A methionine on a β-strand, with arginines close by on either side, marks the binding site on this target, a DUF4130 domain-containing protein from Euryarchaeota. The site extends across neighbouring strands to a helix.

Target sequence: MRVPDDYCRYLVMHAKSSERLLARTEGLTALDLEVSTSPEAVSLRRMVYAVMSEVHRMKAFVRLRPLGDRVLWGYMKPRHKIGEHTSEHFARRNPGTIIVLGNGAESWTAFFRQDRMMRIHGAGLNETLDRLKSALKISEEEKGADAEGARANAQDIDDIWQTYYDSQYCPERKNLQAFRQRMPARDQEAAGLQLMQKKREMTLEDFRQQ

Starting minibinder: NDDEDDEDFSPEDLEGLDELMEFIEEDGPSFGMDFSGWTRQDYKEFLRDMGFSPKTFLELLKSQQ

This is the structural model for those sequences.
């Protein structure tokens, strides 16, 4: 991984970003950060890499799910302020569709069409999706399915993903029984990527500490 | 292509569009919203394509904070 020419963009996204941090970058090129061994340059470079690495993981692991035919949504709980950047990425790959990424605390909405980008940082994921359903007048069967919980539960899918993820990174393989129980159709295999998503059990809030 | 406008918008909806654009321009940044480069026509096309009324979309945006 190399320091990009626009590395300051990533520093702005870092969880510990501040005006003082950004002032330290004055006069420092990406090459300066890449090659310098000074403690300050090493610290800045590591912060850039931490953000870039998280962005890379989120782009690879976030699963987009439909809500009607106008919205794609996904669970994401990053440590760094990458929500806007990541939602834009998916919006550019899905022009004309509203992208909503988020978690229980906040969400990032993006929409891209004909060189126009809309970006909104707002309420929690479920609250935002509920409001979109109402505002888009999404069909009664989708409203009824959400109310009844008759659809494939997103939390059940996330539990299966988390179990698969744990077994891939757990050398002991002690979770095989849980993995087999929680592995429904082939969809798990098609999306067998390393996930930042935490299990959606009652302790998900504890996982949210960034 | 401004002259293709308005067929799908009632006078009430056009008034709501003006209110929506004013809100986004004046209050949008403080609400974490960025619609840079959007023209009136861009808003009309978005609202039409998504099926929002301007007032419904304005209510949605206000609820995000």
């Amino acid at each position: 991984m190399r320091v990009p020419d626009d590395y300051c963009r990533y520093l702005v996204m870092h969880a510990k970003s501040s005006e003082r941090l950004l002032a330290r970058t004055e006069g420092l090129t990406a090459l300066d950060l890449e090659v310098s061994t000074s403690p300050e340059a090493v610290s800045l470079r590591r912060m850039v890499y931490a953000v870039m690495s998280e962005v890379h993981r989120m782009k690879a692991f976030v699963r987009l799910r439909p809500l009607g035919d106008r919205v794609l949504w996904g669970y994401m709980k990053p440590r760094h302020k990458i929500g806007e950047h990541t939602s834009e990425h998916f919006a550019r790959r899905n022009p004309g569709t509203i992208i909503v990424l988020g978690n229980g605390a906040e969400s990032w909405t993006a929409f891209f069409r004909q060189d126009r980008m809309m970006r909104i940082h707002g309420a929690g994921l479920n609250e935002t999706l509920d409001r979109l359903k109402s505002a888009l007048k999404i069909s009664e069967e989708e409203k009824g399915a959400d109310a009844e919980g008759a659809r494939a539960n997103a939390q059940d899918i996330d539990d299966i993903w988390q179990t698969y993820y744990d077994s891939q990174y757990c050398p002991e393989r002690k979770n095989l029984q849980a993995f087999r129980q929680r592995m429904p159709a082939r969809d798990q295999e098609a999306a067998g990527l390393q996930l930042m998503q935490k299990k959606r059990e009652m302790t998900l809030e504890d996982f949210r500490q960034q | 292509n401004d002259d293709e406008d308005d067929e799908d918008f009632s006078p009430e909806d056009l008034e709501g569009l003006d209110e929506l654009m004013e809100f986004i321009e004046e209050d949008g940044p403080s609400f974490g919203m960025d619609f840079s480069g959007w023209t009136r026509q861009d808003y009309k096309e978005f609202l039409r394509d998504m099926g929002f009324s301007p007032k419904t979309f304005l209510e949605l945006l206000k609820s995000q904070q």

All structures here are computed, and every verdict on binding comes from a prediction, not a measurement. The binder has 65 residues, and every residue cited with a higher number belongs to the target.

Binder Asp49, in helix 2, forms a salt bridge with target Arg113 and a backbone hydrogen bond to Arg70. Gln64, in helix 3, rests against target Ile120 and Gly122 and hydrogen-bonds with Ala123 and Thr128. What does D49Q/Q64T do?

Prediction: The candidate ranks far below the start, and its position on the target is uncertain. Either the lost charge or the shorter side chain at 64 could be responsible.

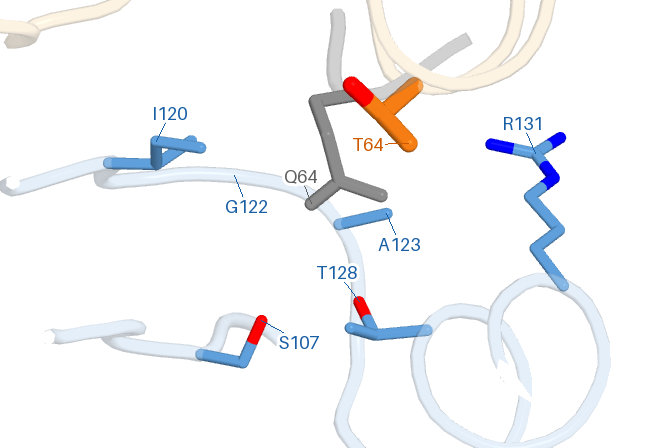
Q64T, overlaid on the earlier pose, shows the old side chain in gray, the new in orange, and target residues including Ile120, Ala123 and Thr128 in blue. Only one of the repeated predictions is pictured each time, with dashes for its possible hydrogen bonds; only those that persist from model to model count as bonds in the text.

How does D49Q fare alone, offering target Arg113 a neutral amide in place of a carboxylate?

Prediction: A large predicted loss, again with no reliable placement. This mutation is damaging by itself, probably because glutamine cannot balance the charge of the nearby arginines.

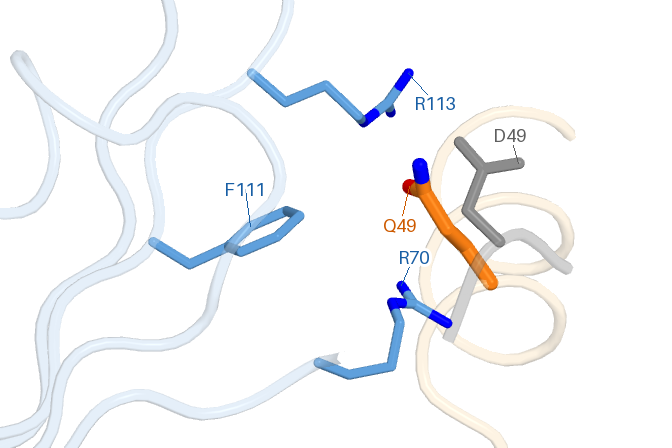
D49Q is shown with target Arg70, Phe111 and Arg113.

Binder Met50, in helix 2, lies against target Arg70, Ile98 and Phe111, while loop residue Phe52 meets Ala135 and Leu136. What follows from M50K/F52W?

Prediction: The modelled interaction gets much weaker, and no dependable complex emerges. Lysine may bring charge into a largely nonpolar patch, and tryptophan may be too bulky, but their effects cannot be separated.

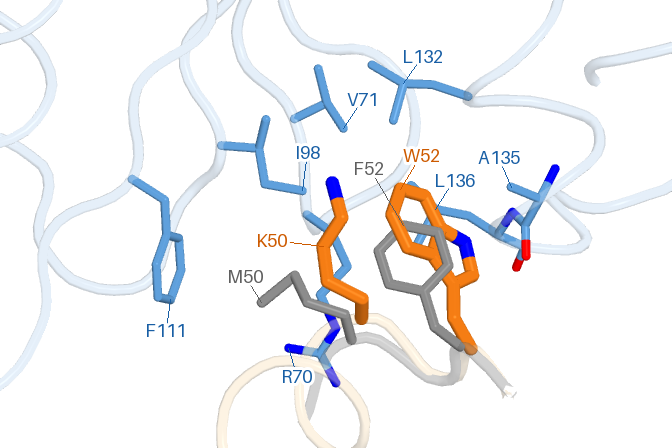
M50K/F52W is overlaid on the earlier pose near target Ile98, Phe111, Ala135 and Leu136.

Gly37, in a binder loop, hydrogen-bonds through its backbone to target Arg116. What happens with G37E?

Prediction: The mutation is expected to reduce affinity sharply. The binder cannot be placed with confidence, so contacts offer no explanation. The loop may need a backbone shape that glycine adopts more easily.

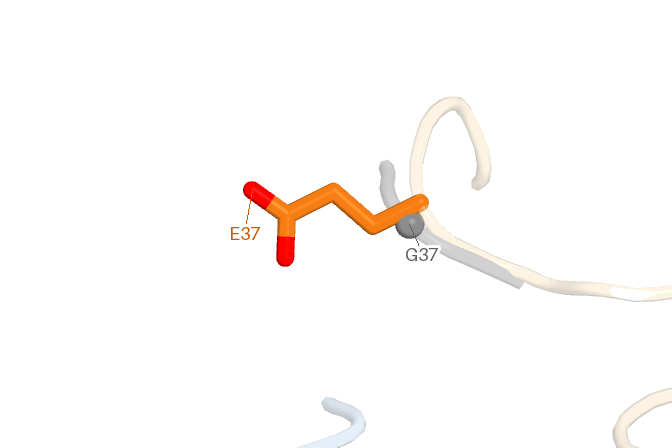
G37E is overlaid on the earlier pose, with no target residue near enough to draw.

Q64E keeps the shape of the binder glutamine that bonds to target Ala123 and Thr128, but makes it an acid. Where does it rank?

Prediction: Far lower than the start, with no well-defined binding arrangement. An amide can donate hydrogen bonds and a carboxylate cannot, which suggests that this spot needs a donor or tolerates charge poorly.

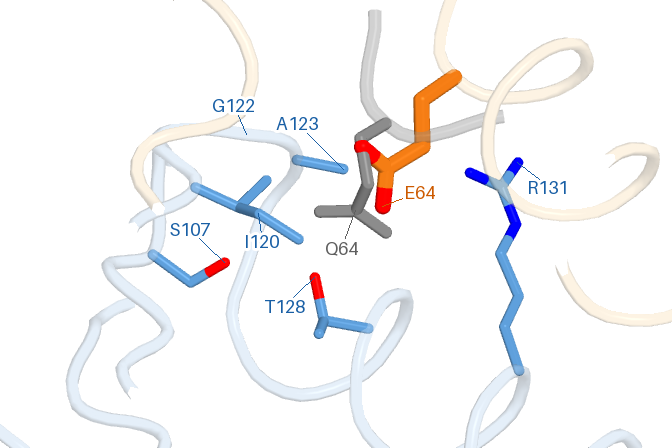
Q64E is overlaid on the earlier pose beside target Gly122, Ala123 and Thr128.

Binder Leu60, in helix 3, leans on Arg131 and Leu132 of the target helix. What is the effect of L60M?

Prediction: A large predicted gain makes this the best design so far. Met60 keeps both contacts and also reaches target Ala135, while binder Phe35, Leu61 and Gln64 lose their packing against Ile120. The longer, flexible side chain may fit the helix better in this particular design.

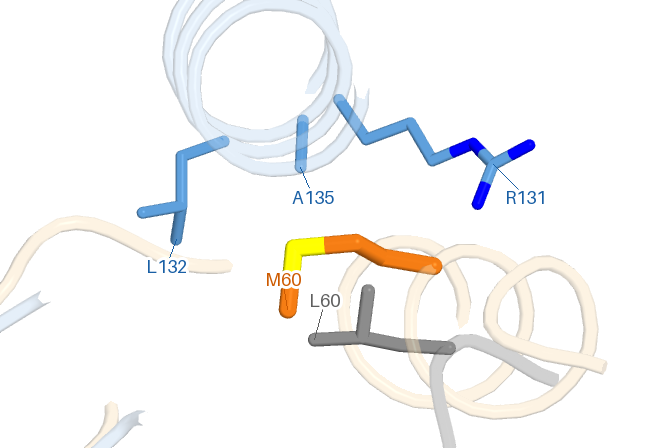
L60M is shown against target Arg131, Leu132 and Ala135.

With binder Met60 now touching target Arg131, Leu132 and Ala135, what does M60G do?

Prediction: It scores far below the best design so far, and its docking is unreliable. Glycine leaves no side chain to cover this surface and may also loosen helix 3.

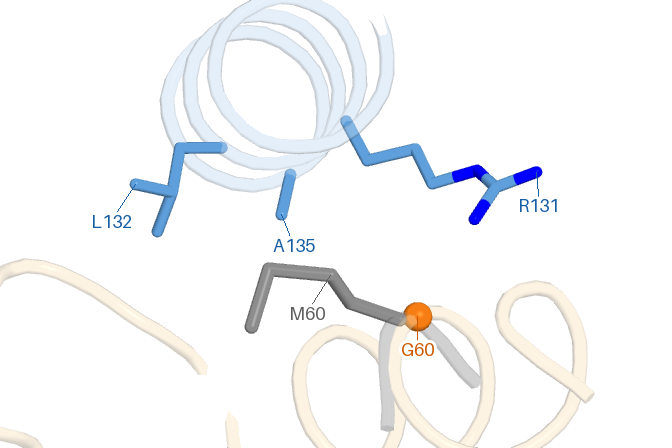
M60G is overlaid on the earlier pose near target Arg131, Leu132 and Ala135.

In the L60M design, binder Phe52 contacts target Ile98, Ala135 and Leu136. How does F52M compare?

Prediction: The candidate ranks higher, and F52M is carried forward with L60M. Met52 keeps Ala135 and Leu136 but gives up Ile98. Meanwhile binder Met50 reaches Leu136 and Leu61 regains Ile120. Replacing a rigid ring with a pliable chain plausibly lets the surrounding nonpolar residues settle closer.

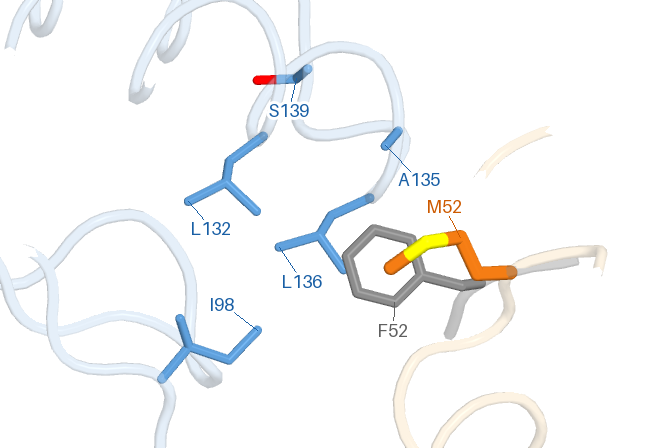
F52M is shown with target Ile98, Leu132, Ala135 and Leu136.

Binder Asp49 still pairs with target Arg113, and Met60 now touches Arg131 and Leu132. What comes of D49E/M60L?

Prediction: The rank is essentially unchanged, and neither mutation is kept. Glu49 retains the backbone hydrogen bond and forms salt bridges with both Arg70 and Arg113. Leu60 covers the same residues as methionine. Binder Gln64 regains Ile120, while Ser63 loses a backbone hydrogen bond to Arg131. Both mutations may be tolerated because they preserve the chemistry, or their effects may cancel.

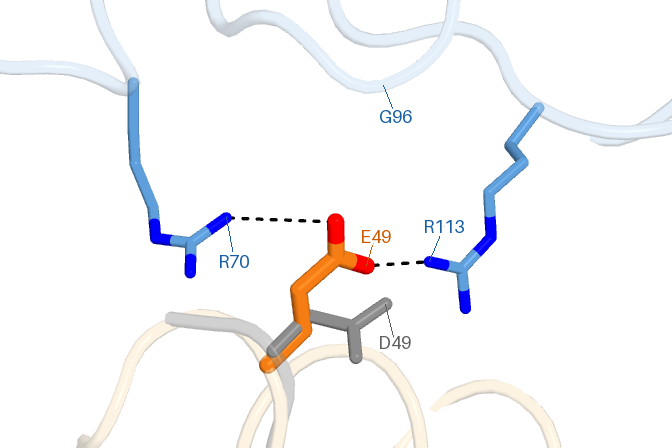
D49E is shown with target Arg70, Gly96 and Arg113.

Binder Asp49 bridges to target Arg113, and Gln64 hydrogen-bonds with Thr128 and the Ala123 backbone. How does D49E/Q64E perform?

Prediction: A large predicted loss. The binder shifts, although Glu49 keeps the aspartate's interactions. Glu64 still bonds to Thr128 but loses the backbone pairing with Ala123, and binder Ser63 loses a hydrogen bond to Arg131. Q64E is the likelier cause, since it was harmful alone in the starting design.

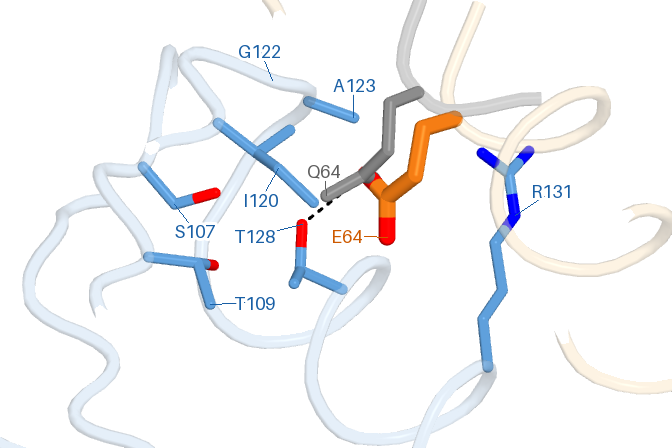
Q64E is shown among target Ile120, Ala123, Thr128 and Arg131.

Glu45, in binder helix 2, also forms a salt bridge with target Arg113. What does E45W bring?

Prediction: The modelled interaction becomes far weaker, leaving no trustworthy placement. A large indole may be hard to accommodate beside the target's arginines, and the negative charge is gone too.

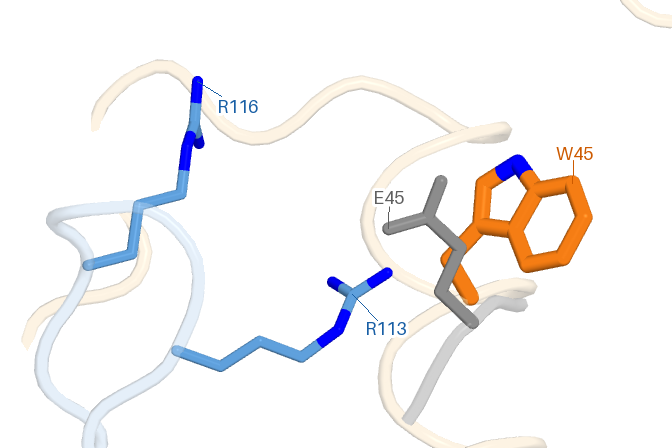
E45W is shown near target Arg113 and Arg116.

What if E45D instead shortens that partner of target Arg113 by one carbon?

Prediction: It scores about level with the best design so far, and Glu45 stays. Asp45 only grazes Arg113, so the salt bridge itself appears dispensable. The result with tryptophan therefore more likely reflects bulk or the loss of general charge complementarity.

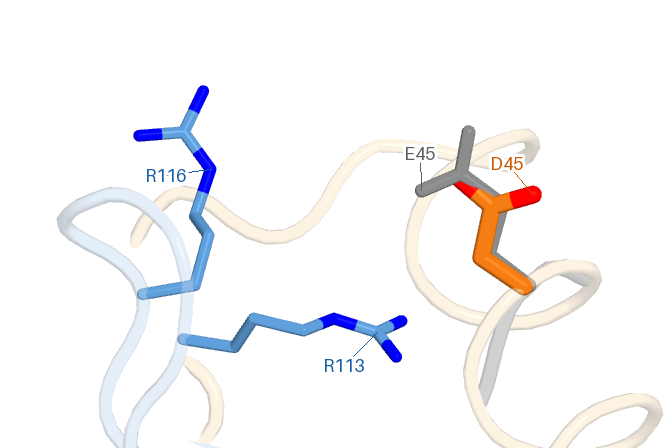
E45D is shown near target Arg113 and Arg116.

Phe31, in binder helix 1, makes only glancing contact with target His121, and Met60 lies on Arg131 and Leu132. What is expected of F31A/M60L?

Prediction: The pair is expected to enhance affinity, and both mutations are carried forward. Each new residue touches much the same surface as the old. Binder Gln64 regains Ile120, while Trp38 loses its packing against Met117 and Ser63 its backbone bond to Arg131. These contacts do not clearly explain the gain, and neither mutation can be credited alone. Methionine at 60 is evidently not required in this background.

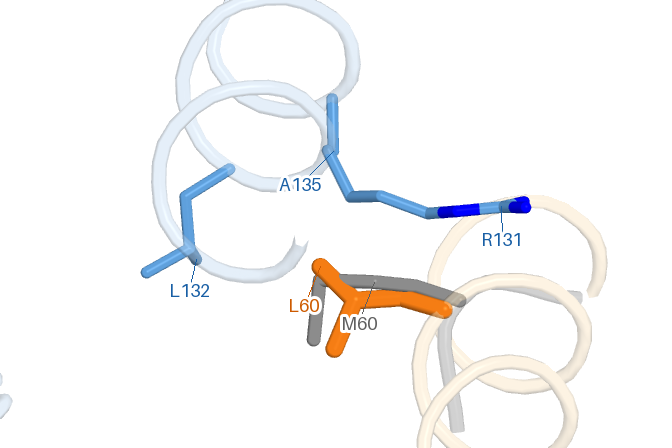
M60L is shown against target Arg131, Leu132 and Ala135.

Binder loop residue Phe35 sits on target Met118, and Asp42 in helix 2 lies against Arg116, forming a salt bridge. Where does F35Y/D42N land?

Prediction: Far below the best design so far. Tyr35 still meets Met118, Asn42 makes a hydrogen bond to Arg116 in place of the salt bridge, and binder Gln64 loses packing against Thr128. The lost charge is a plausible cause, but the added hydroxyl could also carry a cost.

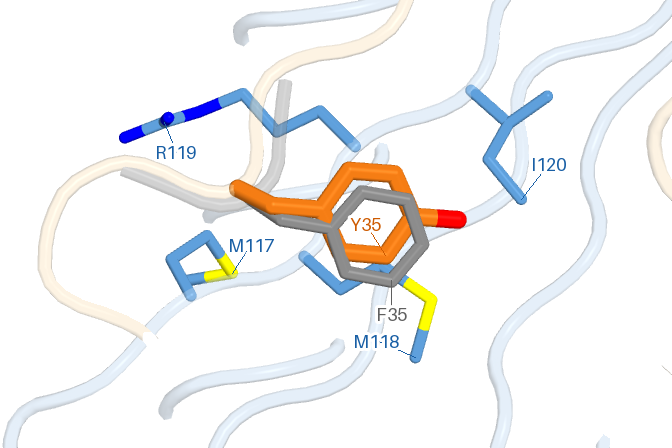
F35Y is shown with target Met117, Met118, Arg119 and Ile120.

How does F35V fare, trading the ring on target Met118 for a small branched side chain?

Prediction: It ranks much lower. Val35 has no consistent contact with the target. Binder Gly32 and Asp34 lose their backbone hydrogen bonds with His121 and Arg119, and Met33 moves from Ile120 to Met118. New packing by Asp49 against Phe111 and Arg113 does not make up the difference. The ring seems to hold the loop in register along the target strand.

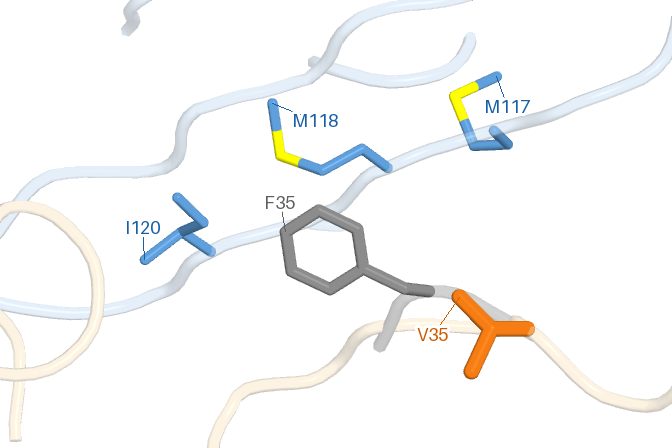
F35V is shown with target Met117, Met118 and Ile120.

In binder helix 2, Asp42 pairs with target Arg116, and Met50 spans Arg70, Ile98, Phe111 and Leu136. What does D42L/M50I do?

Prediction: A predicted loss. Leu42 touches Arg116 without a salt bridge, and Ile50 keeps only Arg70 and Leu136. Binder Trp38 trades packing against Arg116 for Met117, and Phe35 gains Ile120. Both the missing charge and isoleucine's shorter reach could contribute.

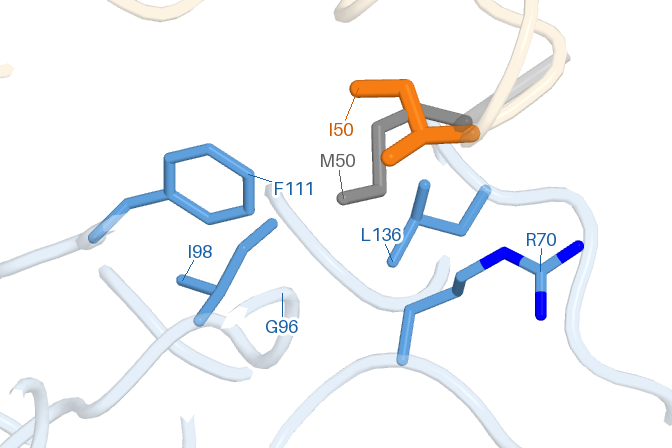
M50I is shown with target Arg70, Ile98, Phe111 and Leu136.

Binder loop residue Trp38 nestles among target Phe111, Arg116 and Met118 and hydrogen-bonds to the Met117 backbone. What happens when W38D puts an acid near that arginine?

Prediction: Affinity is expected to fall steeply. Asp38 finds no stable partner, and binder Gly37 loses its bond to Arg116. Phe46 leaves Ile98 for Arg116 and Met117, Met50 loses Arg70, and Met33 gains Met118. The indole probably anchors this region by combining broad nonpolar contact with a hydrogen-bond donor.

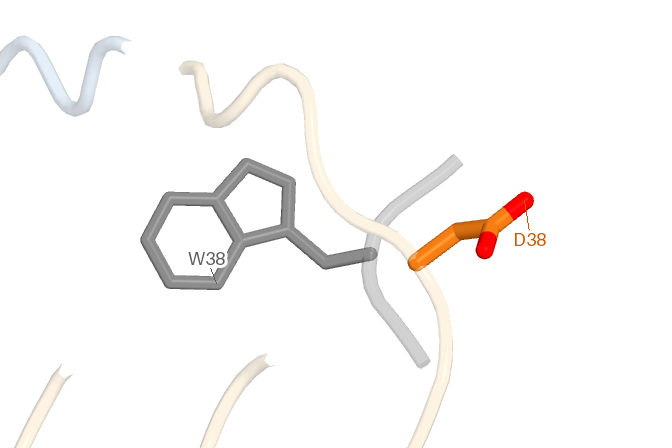
W38D is shown with the old binder overlaid on the new pose and no target residue near enough to draw.

The best design overall carries F31A/F52M, with position 60 back to leucine. It ranks far above the start, and its interface is predicted with confidence.

Final sequence: NDDEDDEDFSPEDLEGLDELMEFIEEDGPSAGMDFSGWTRQDYKEFLRDMGMSPKTFLELLKSQQ

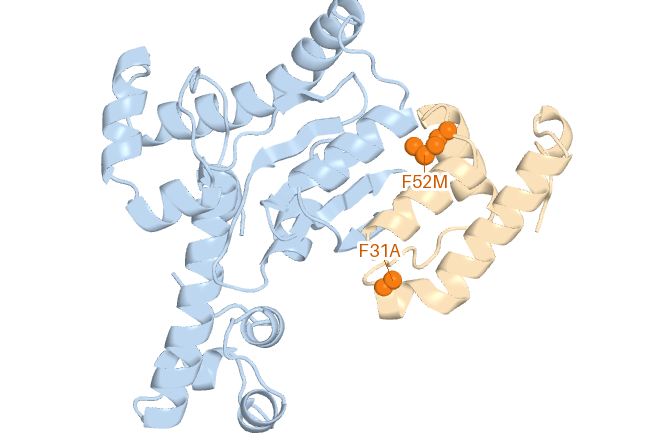
The final complex shows the target in pale blue, the binder in pale orange and the F31A/F52M side chains as orange spheres.

The predictions favor a binder whose loop runs along the target strand, with backbone hydrogen bonds from Gly32 and Asp34 to His121 and Arg119. That loop does best with phenylalanine at 35 and tryptophan at 38 over target Met118, and with glycine at 37. Nonpolar side chains complete the core: Phe46 and Met50 on target Ile98 and Phe111, methionine at 52 on Ala135 and Leu136, and leucine or methionine at 60, depending on the background, on Arg131 and Leu132. Position 31 does not need a ring.

Around this core, the predictions favor an acid at 49 facing target Arg113, probably another at 42 facing Arg116, either acid at 45, and glutamine at 64 beside Ala123 and Thr128. They argue against neutralizing 49, placing an acid at 37, 38 or 64, putting tryptophan at 45, or cutting back the nonpolar side chains at 35 and 60. Lysine and isoleucine at 50 also look unfavorable, though each appears only alongside another mutation.